# Engineering a nanobody against ferrous iron transport protein A

The starting design was a nanobody (VHH) that lay across the strands of ferrous iron transport protein A from Bacillota, with its CDR3 loop reaching a neighbouring helical surface.

Target sequence: MAGKTTLNNLPSGSFALVTEVLAEGLIRRRLLDLGLVPGTRVEVVRRSPAGDPTAFNIRGAIIALRKEVAGQVLVSPLGDEAAG

Starting nanobody: QVQLQESGGGLVQAGGSLRLSCTYSGQTGGIWLMGWFRQAPGKERETVATIEISSGSTQYADAVKGRFTISRDNAKDTVYLEMNSLKPEDTAVYYCASTLSPRGEIERFNWGQGTQVTVSS

Predicted structure:
């Protein structure tokens, strides 16, 4: 699928649309409750210098995710929304 | 677990300056990130500036680079946002926020109550 990646692969300050949540069980439920559902725009607020964790903005709710969890959310990067 | 108290908002003319303060308390030993975020009417809350507490590493939104400075004073458990060259488009409720390093999978940010900054032309 051209243009698809996971949340943990996005650079700081970039935007993306959620396309699918691959997580299962309790983690899936928590991600969906936080608004990580298909069609939602997400901003990468910043990444730890160590590469993990990463902070995301989901319609004004800010969360920190470990890379293992962020890697379970498929997204399409928003090229025209990435401009600062 | 972490309590945040904001101060310093108000009304200022364009070109003016304000300094916001956020004092944090409670169980602060695991704080990874502190930051300032803002929300104007009809808009989503957006990132203004963040600071990683242990390293002092800062990051700024493009719209505020060169005008705003985030800093910390470890002796006072306080984070500041110095806002210079203010513009009417900087008008918003400004929120202080913090998060711990996520020990598990997901950690939500703790938020202050917000402080109004109004920049008149």
């Amino acid at each position: 699928m051209a243009g698809k990646t996971t949340l943990n692969n996005l650079p700081s300050g970039s935007f993306a649309l959620v396309t699918e949540v691959l997580a299962e069980g309790l983690i899936r439920r928590r991600l969906l409750d936080l608004g990580l559902v298909p069609g939602t725009r997400v901003e990468v607020v910043r990444r730890s210098p160590a590469g993990d964790p990463t902070a995301f903005n989901i319609r004004g709710a800010i969360i920190a995710l470990r890379k293992e969890v962020a890697g379970q959310v498929l997204v399409s990067p928003l090229g025209d929304e990435a401009a600062g | 677990q972490v309590q945040l108290q904001e101060s310093g908002g108000g009304l200022v003319q364009a070109g003016g300056s304000l300094r916001l303060s956020c004092t944090y308390s409670g169980q602060t030993g695991g704080i990874w990130l502190m930051g300032w975020f803002r929300q104007a009417p009809g808009k989503e809350r957006e990132t203004v500036a963040t600071i990683e507490i242990s390293s002092g590493s800062t990051q700024y939104a493009d719209a505020v680079k060169g005008r705003f400075t985030i800093s910390r004073d470890n002796a006072k458990d306080t984070v500041y946002l110095e806002m210079n060259s203010l513009k009417p488009e900087d008008t918003a409720v400004y929120y202080c926020a913090s998060t711990l390093s996520p020990r598990g999978e997901i950690e939500r940010f703790n938020w202050g109550q917000g402080t109004q900054v109004t920049v008149s032309s």

Residues are numbered sequentially along each chain, not by an antibody scheme. All structures and outcomes described here are computed predictions, and none was checked by experiment.

CDR3 paired its backbone with target residues Ile62, Ala64 and Arg66, while its Ile106 rested against the target's Arg30, Leu31, Leu34 and Leu65. In CDR1, Trp32 covered the target surface around Pro53 and Ala55. CDR2 gathered around target Arg46, and framework residues Phe37 and Trp111 met target Ile62. Each mutant was made from the current lead, the best design up to that point, and compared with it. Edits always refer to the nanobody.

## The target's strands and the loops that cover them

The Phe109Trp mutant had weaker predicted binding. Phe109, in CDR3, had packed against target Ala55, Ile62 and Ile63 and formed a backbone hydrogen bond with Ile62. With tryptophan, no reliable binding position emerged, which suggests that the larger ring did not suit this nonpolar patch.

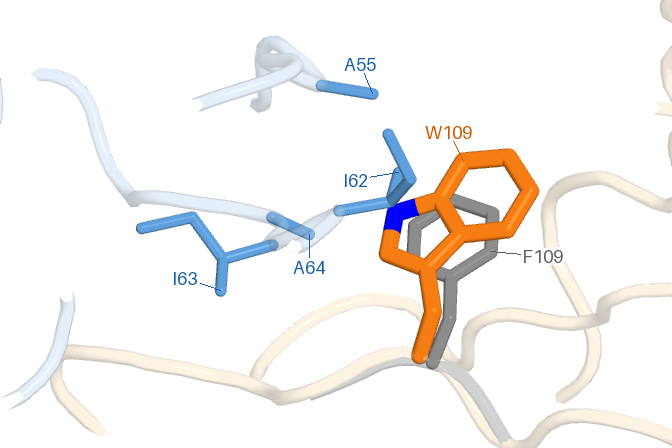
Phe109Trp beside target Ala55, Ile62, Ile63 and Ala64, with the old side chain in gray, the new one in orange and target residues in blue. Here and below, any dashes link polar atoms that lie close in one sampled model; the text counts only contacts that most of the models share.

Combining Glu52Asp, Ile53Ala, Pro102Leu and Glu107Thr left predicted binding essentially unchanged, and the lead was retained. In CDR2, the shorter Asp52 only grazed target Pro49, and position 53 made no lasting contact in either form. In CDR3, Leu102 gave up the proline's packing on target Ala64 and Arg66, but positions 102 and 107 both kept their backbone hydrogen bonds. Such bonds need no particular side chain, which may explain the tolerance.

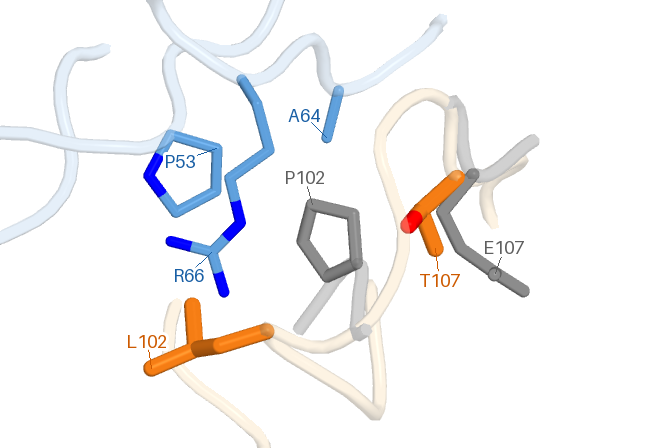
Pro102Leu and Glu107Thr near target Pro53, Ala64 and Arg66.

Ile51Trp was predicted to be tolerated, without displacing the lead. Both side chains at this CDR2 position lay at the very edge of target Arg46, so the added bulk bought no new packing. Hydrogen bonds from nanobody Ser101 and Phe109 disappeared at no evident cost.

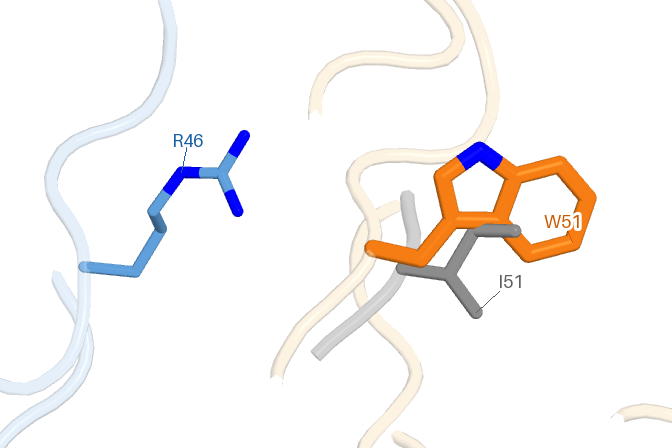
Ile51Trp with target Arg46.

With Trp32Asn, Leu33Lys, Thr58Ile and Pro102Phe together, predicted binding was reduced, and the complex could not be modelled with confidence. Asparagine removed the broad ring that had covered target Ser48, Pro53, Thr54, Ala55 and Ala64, while lysine put a positive charge where Leu33 had touched target Arg46. Either could have done harm, but neither was separated from the edits at peripheral Thr58 and at Pro102.

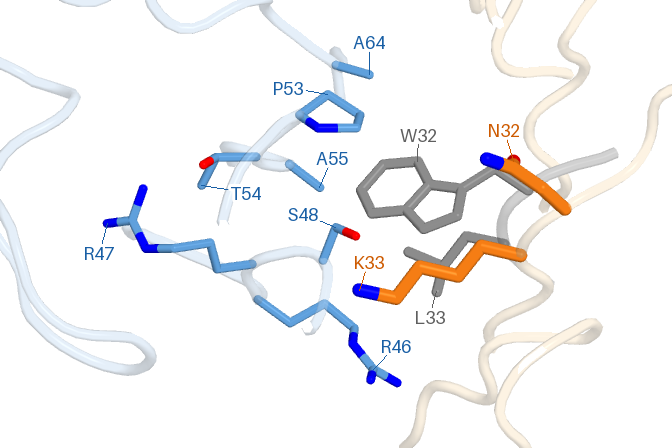
Trp32Asn and Leu33Lys, laid onto the earlier design's pose, near target Arg46, Ser48, Pro53 and Ala55.

The mutant carrying Ile51Val, Gln59Arg and Glu107Ile showed improved predicted binding and became the current lead. In CDR2, Gln59 had hydrogen-bonded to the backbone of target Val45; the longer arginine reached the backbone of Ser12 instead and still lay against Arg46. Ile107 kept its backbone bond to target Ala64 and added packing on Pro53 and Ala64, surfaces suited to a nonpolar side chain. Val51 remained peripheral, and nanobody Glu52 gained a salt bridge to target Arg46. The benefit could not be assigned to any one edit.

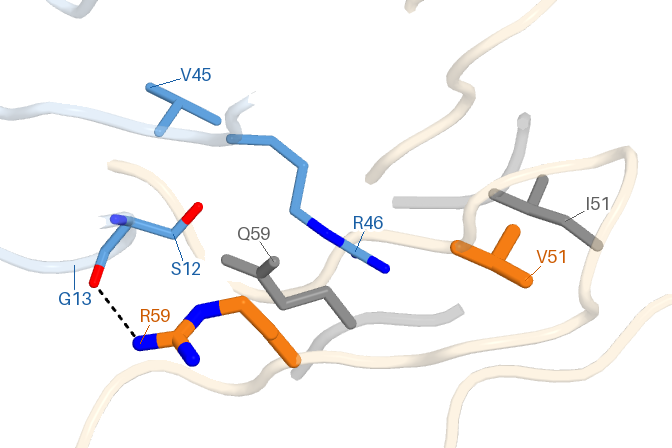
Gln59Arg and Ile51Val near target Ser12, Gly13, Val45 and Arg46.

Predicted binding was much weaker for the combination of Leu33Ile, Glu52Asp, Ile106Val and Phe109Met, which had no dependable docking position. Valine offered less surface to target Arg30, Leu34 and Leu65, and methionine replaced the ring over target Ile62 and Ile63. Both side chains facing target Arg46 also changed shape. Even chemically conservative edits may add up when they disturb several contact sites at once.

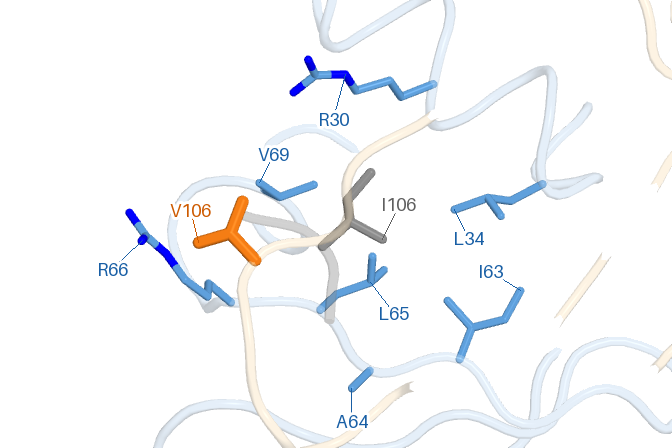
Ile106Val among target Arg30, Leu34, Ile63 and Leu65.

Arg59Ile, Glu105Gly and Phe109Tyr were together predicted to be severely damaging, leaving the binding arrangement uncertain. Isoleucine could not supply the side-chain hydrogen bond to target Ser12. Glycine removed the side chain that had touched target Ile27 and Val69, and probably loosened CDR3, while tyrosine brought a hydroxyl to a nonpolar patch. Their separate effects remained unknown.

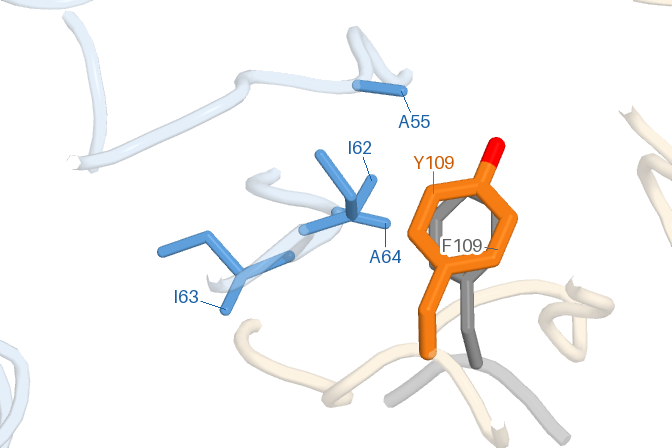
Phe109Tyr beside target Ala55, Ile62, Ile63 and Ala64.

## The surroundings of target Arg46

Leu33Tyr alone sharply reduced predicted binding. Leucine at this CDR1 position had packed against target Arg46, whereas the tyrosine mutant found no convincing fit. A long, rigid ring may have been too much for a site already surrounded by CDR2 residues.

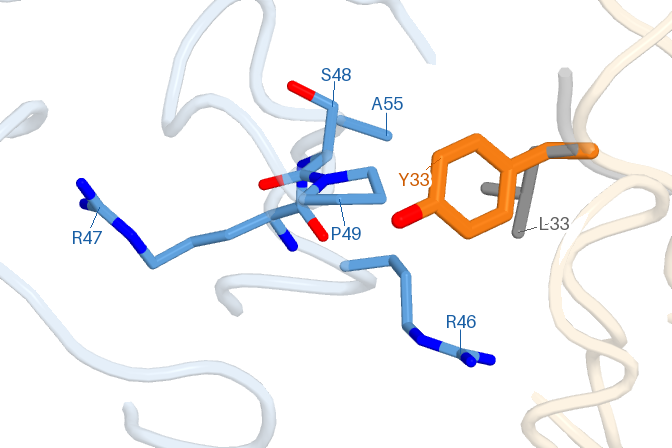
Leu33Tyr, laid onto the earlier design's pose, near target Arg46, Arg47, Ser48 and Pro49.

Made on its own, Glu52Asp strengthened predicted binding and was carried forward. The shorter acid kept its contact with target Pro49 but lost the salt bridge to Arg46, while nanobody Pro102 gained a backbone hydrogen bond to target Arg66. The local contacts did not explain the gain. Its earlier appearances, in one neutral and one much weaker mutant, show how poorly a combination reports on a single edit.

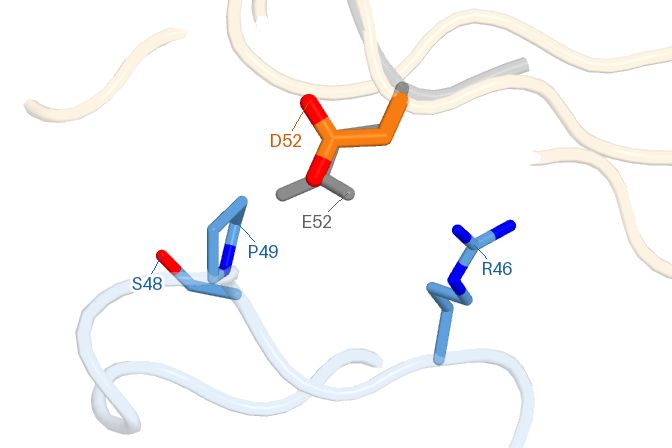
Glu52Asp near target Arg46, Ser48 and Pro49.

Arg59Tyr was predicted to be damaging. Tyrosine packed against target Gly13 and Arg46 but lost the hydrogen bond to the Ser12 backbone. The reach and hydrogen-bond donors of arginine apparently mattered more than avoiding a second positive charge near target Arg46.

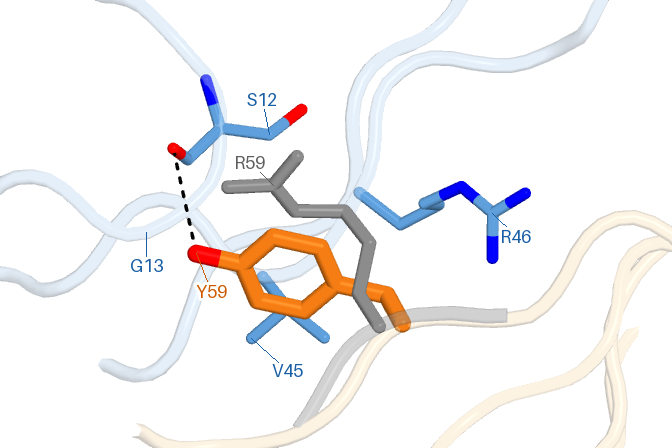
Arg59Tyr near target Ser12, Gly13, Val45 and Arg46.

Thr58Pro improved predicted binding and entered the lead. Like threonine, proline made only marginal contact with target Arg46, but nanobody Thr50 gained a backbone hydrogen bond to that residue. Because proline restricts backbone rotation, it may have helped indirectly by holding CDR2 in a useful shape.

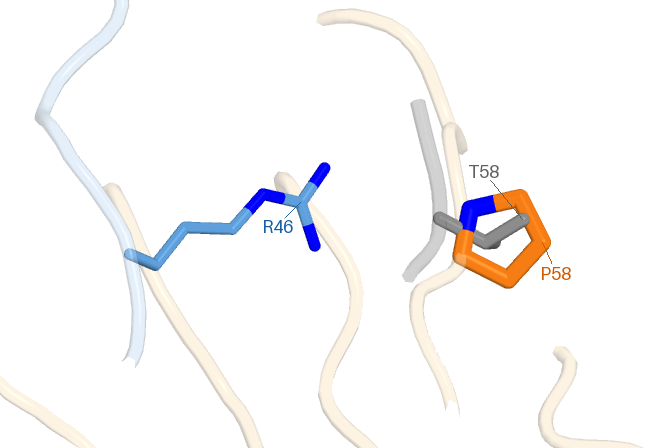
Thr58Pro with target Arg46.

The mutant with Val51Arg, Arg59Tyr, Thr99Val and Ile107Phe had far weaker predicted binding and could not be placed reliably. It repeated the unfavorable tyrosine at position 59 and introduced a positive charge at position 51, near target Arg46. In CDR3, it altered two residues beside target Ala64, including Ile107, which had also packed on Pro53. Any of these could have contributed.

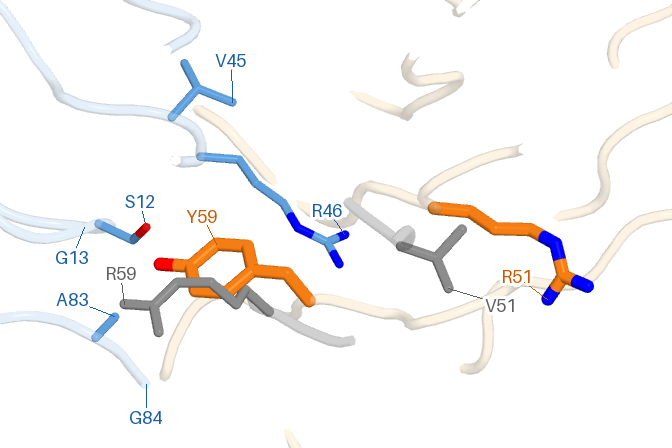
Arg59Tyr and Val51Arg near target Ser12, Gly13, Val45 and Arg46.

## The interface margins and the helical surface

By itself, Thr99Val greatly reduced predicted binding, and no trustworthy complex was obtained. Thr99, in CDR3, had scarcely reached target Ala64, and valine is nearly the same size, differing by a methyl in place of a hydroxyl. The contacts offered no explanation for so large an effect.

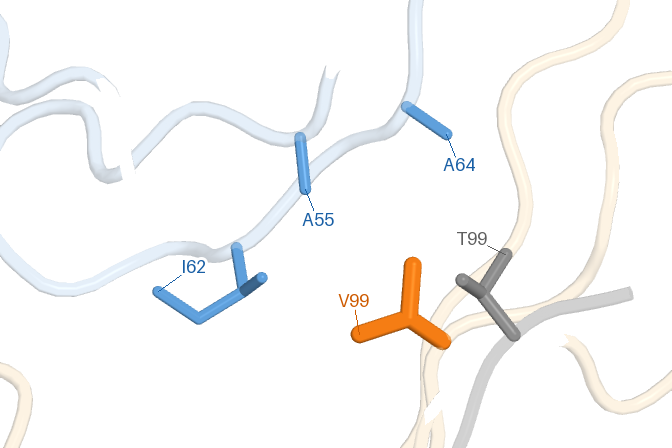
Thr99Val near target Ala55, Ile62 and Ala64.

Predicted binding was about the same after Ser55Gly, so the lead stood. Neither residue at this CDR2 position engaged the target consistently. Nearby, nanobody Ser57 lost a hydrogen bond to target Arg46 without apparent penalty.

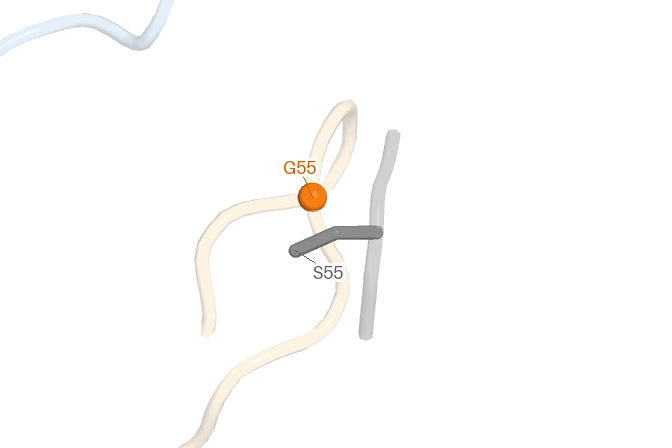
Ser55Gly, with no target residue close enough to be drawn.

Ile53Gly, Leu100Ser, Ile106Phe and Arg108Phe were jointly predicted to be advantageous, and all four were kept. In the lead, Ile106 had touched target Arg30, Ile63 and Leu65; phenylalanine extended this to Ile27, Leu31, Leu34 and Val69. Phe108 settled against target Ile63, which arginine had only brushed, while positions 53 and 100 stayed out of steady contact. Fuller coverage of a largely hydrophobic surface was a plausible cause, although no edit was tested alone.

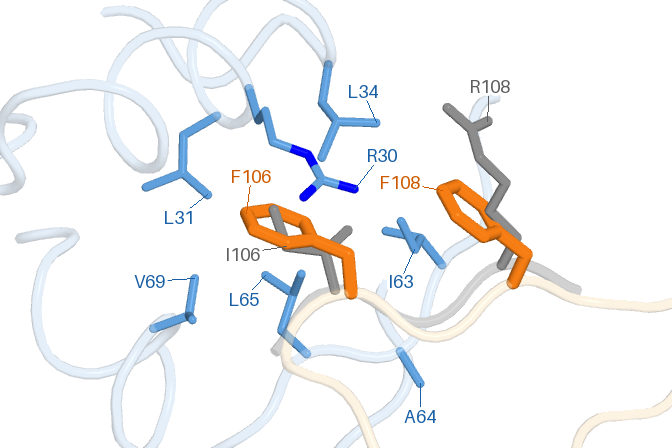
Ile106Phe and Arg108Phe near target Arg30, Leu31, Leu34, Ile63, Leu65 and Val69.

Phe106Pro was predicted to be highly damaging, and the mutant's position on the target became uncertain. Proline could not span the hydrophobic surface that phenylalanine had covered. It may also have distorted CDR3 between residues 105 and 107, whose backbones bonded to target Arg66 and Ala64.

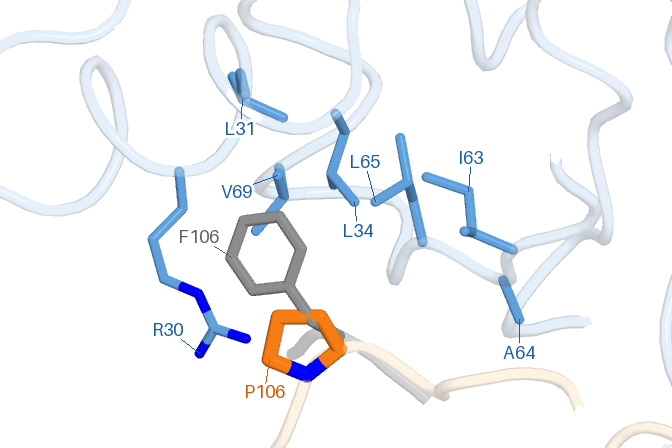
Phe106Pro near target Arg30, Leu31, Leu34, Leu65 and Val69.

Ser55Gly, Thr99Val and Glu105Met together gave stronger predicted binding and were adopted. Met105 kept the backbone bond to target Arg66 and the contact with Val69, and added packing along Arg66, as suits a flexible nonpolar chain. Gly55 stayed clear of the target, Val99 just reached Ala64, and nanobody Phe106 lost contact with target Ile27. Thr99Val had been very harmful alone in an earlier lead, so its effect evidently depended on the surrounding sequence, and the gain could not be credited to methionine alone.

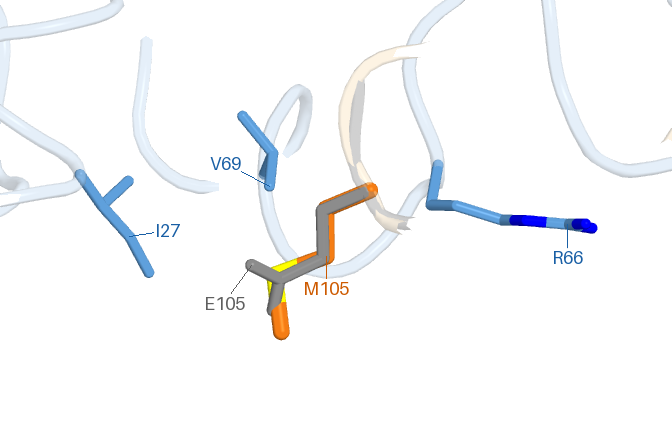
Glu105Met near target Ile27, Arg66 and Val69.

## The complete interface

This last mutant was the best design overall, with a confidently modelled interface and far stronger predicted binding than the start. It carried Ile51Val, Glu52Asp, Ile53Gly, Ser55Gly, Thr58Pro and Gln59Arg in CDR2, and Thr99Val, Leu100Ser, Glu105Met, Ile106Phe, Glu107Ile and Arg108Phe in CDR3.

Final nanobody: QVQLQESGGGLVQAGGSLRLSCTYSGQTGGIWLMGWFRQAPGKERETVATVDGSGGSPRYADAVKGRFTISRDNAKDTVYLEMNSLKPEDTAVYYCASVSSPRGMFIFFNWGQGTQVTVSS

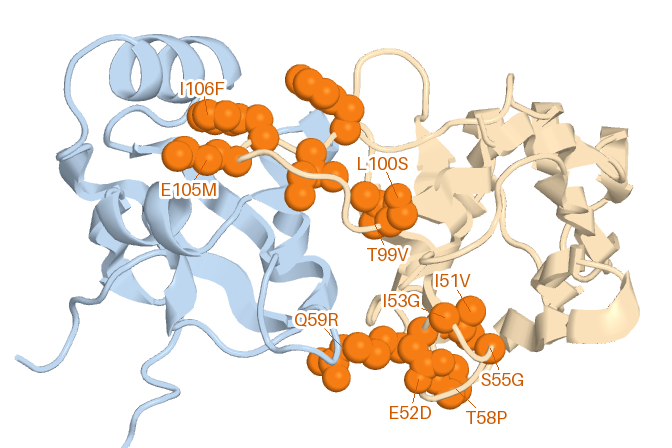
The final complex, with the target in pale blue, the nanobody in pale orange and side chains that differ from the start as orange spheres.

For this target, the predictions favored a CDR3 that hydrogen-bonded through its backbone to target Ala64 and Arg66 and presented nonpolar side chains around them. Phe106 covered the target's Leu31, Leu34 and Leu65, flanked by Met105, Ile107 and Phe108, although these were all gained in combinations. Phenylalanine remained the preferred residue at position 109, over target Ile62 and Ile63, and Trp32 supplied a broad surface over target Pro53 and Ala55.

Around target Arg46, the predictions favored a compact leucine at nanobody position 33, a short acid at 52, proline at 58 and an arginine at 59 able to reach the backbone of target Ser12. They argued against tyrosine at 33 or 59, tryptophan at 109 and proline at 106. Positions 51 and 55 were more permissive, but position 99 called for caution despite its slight contact with the target.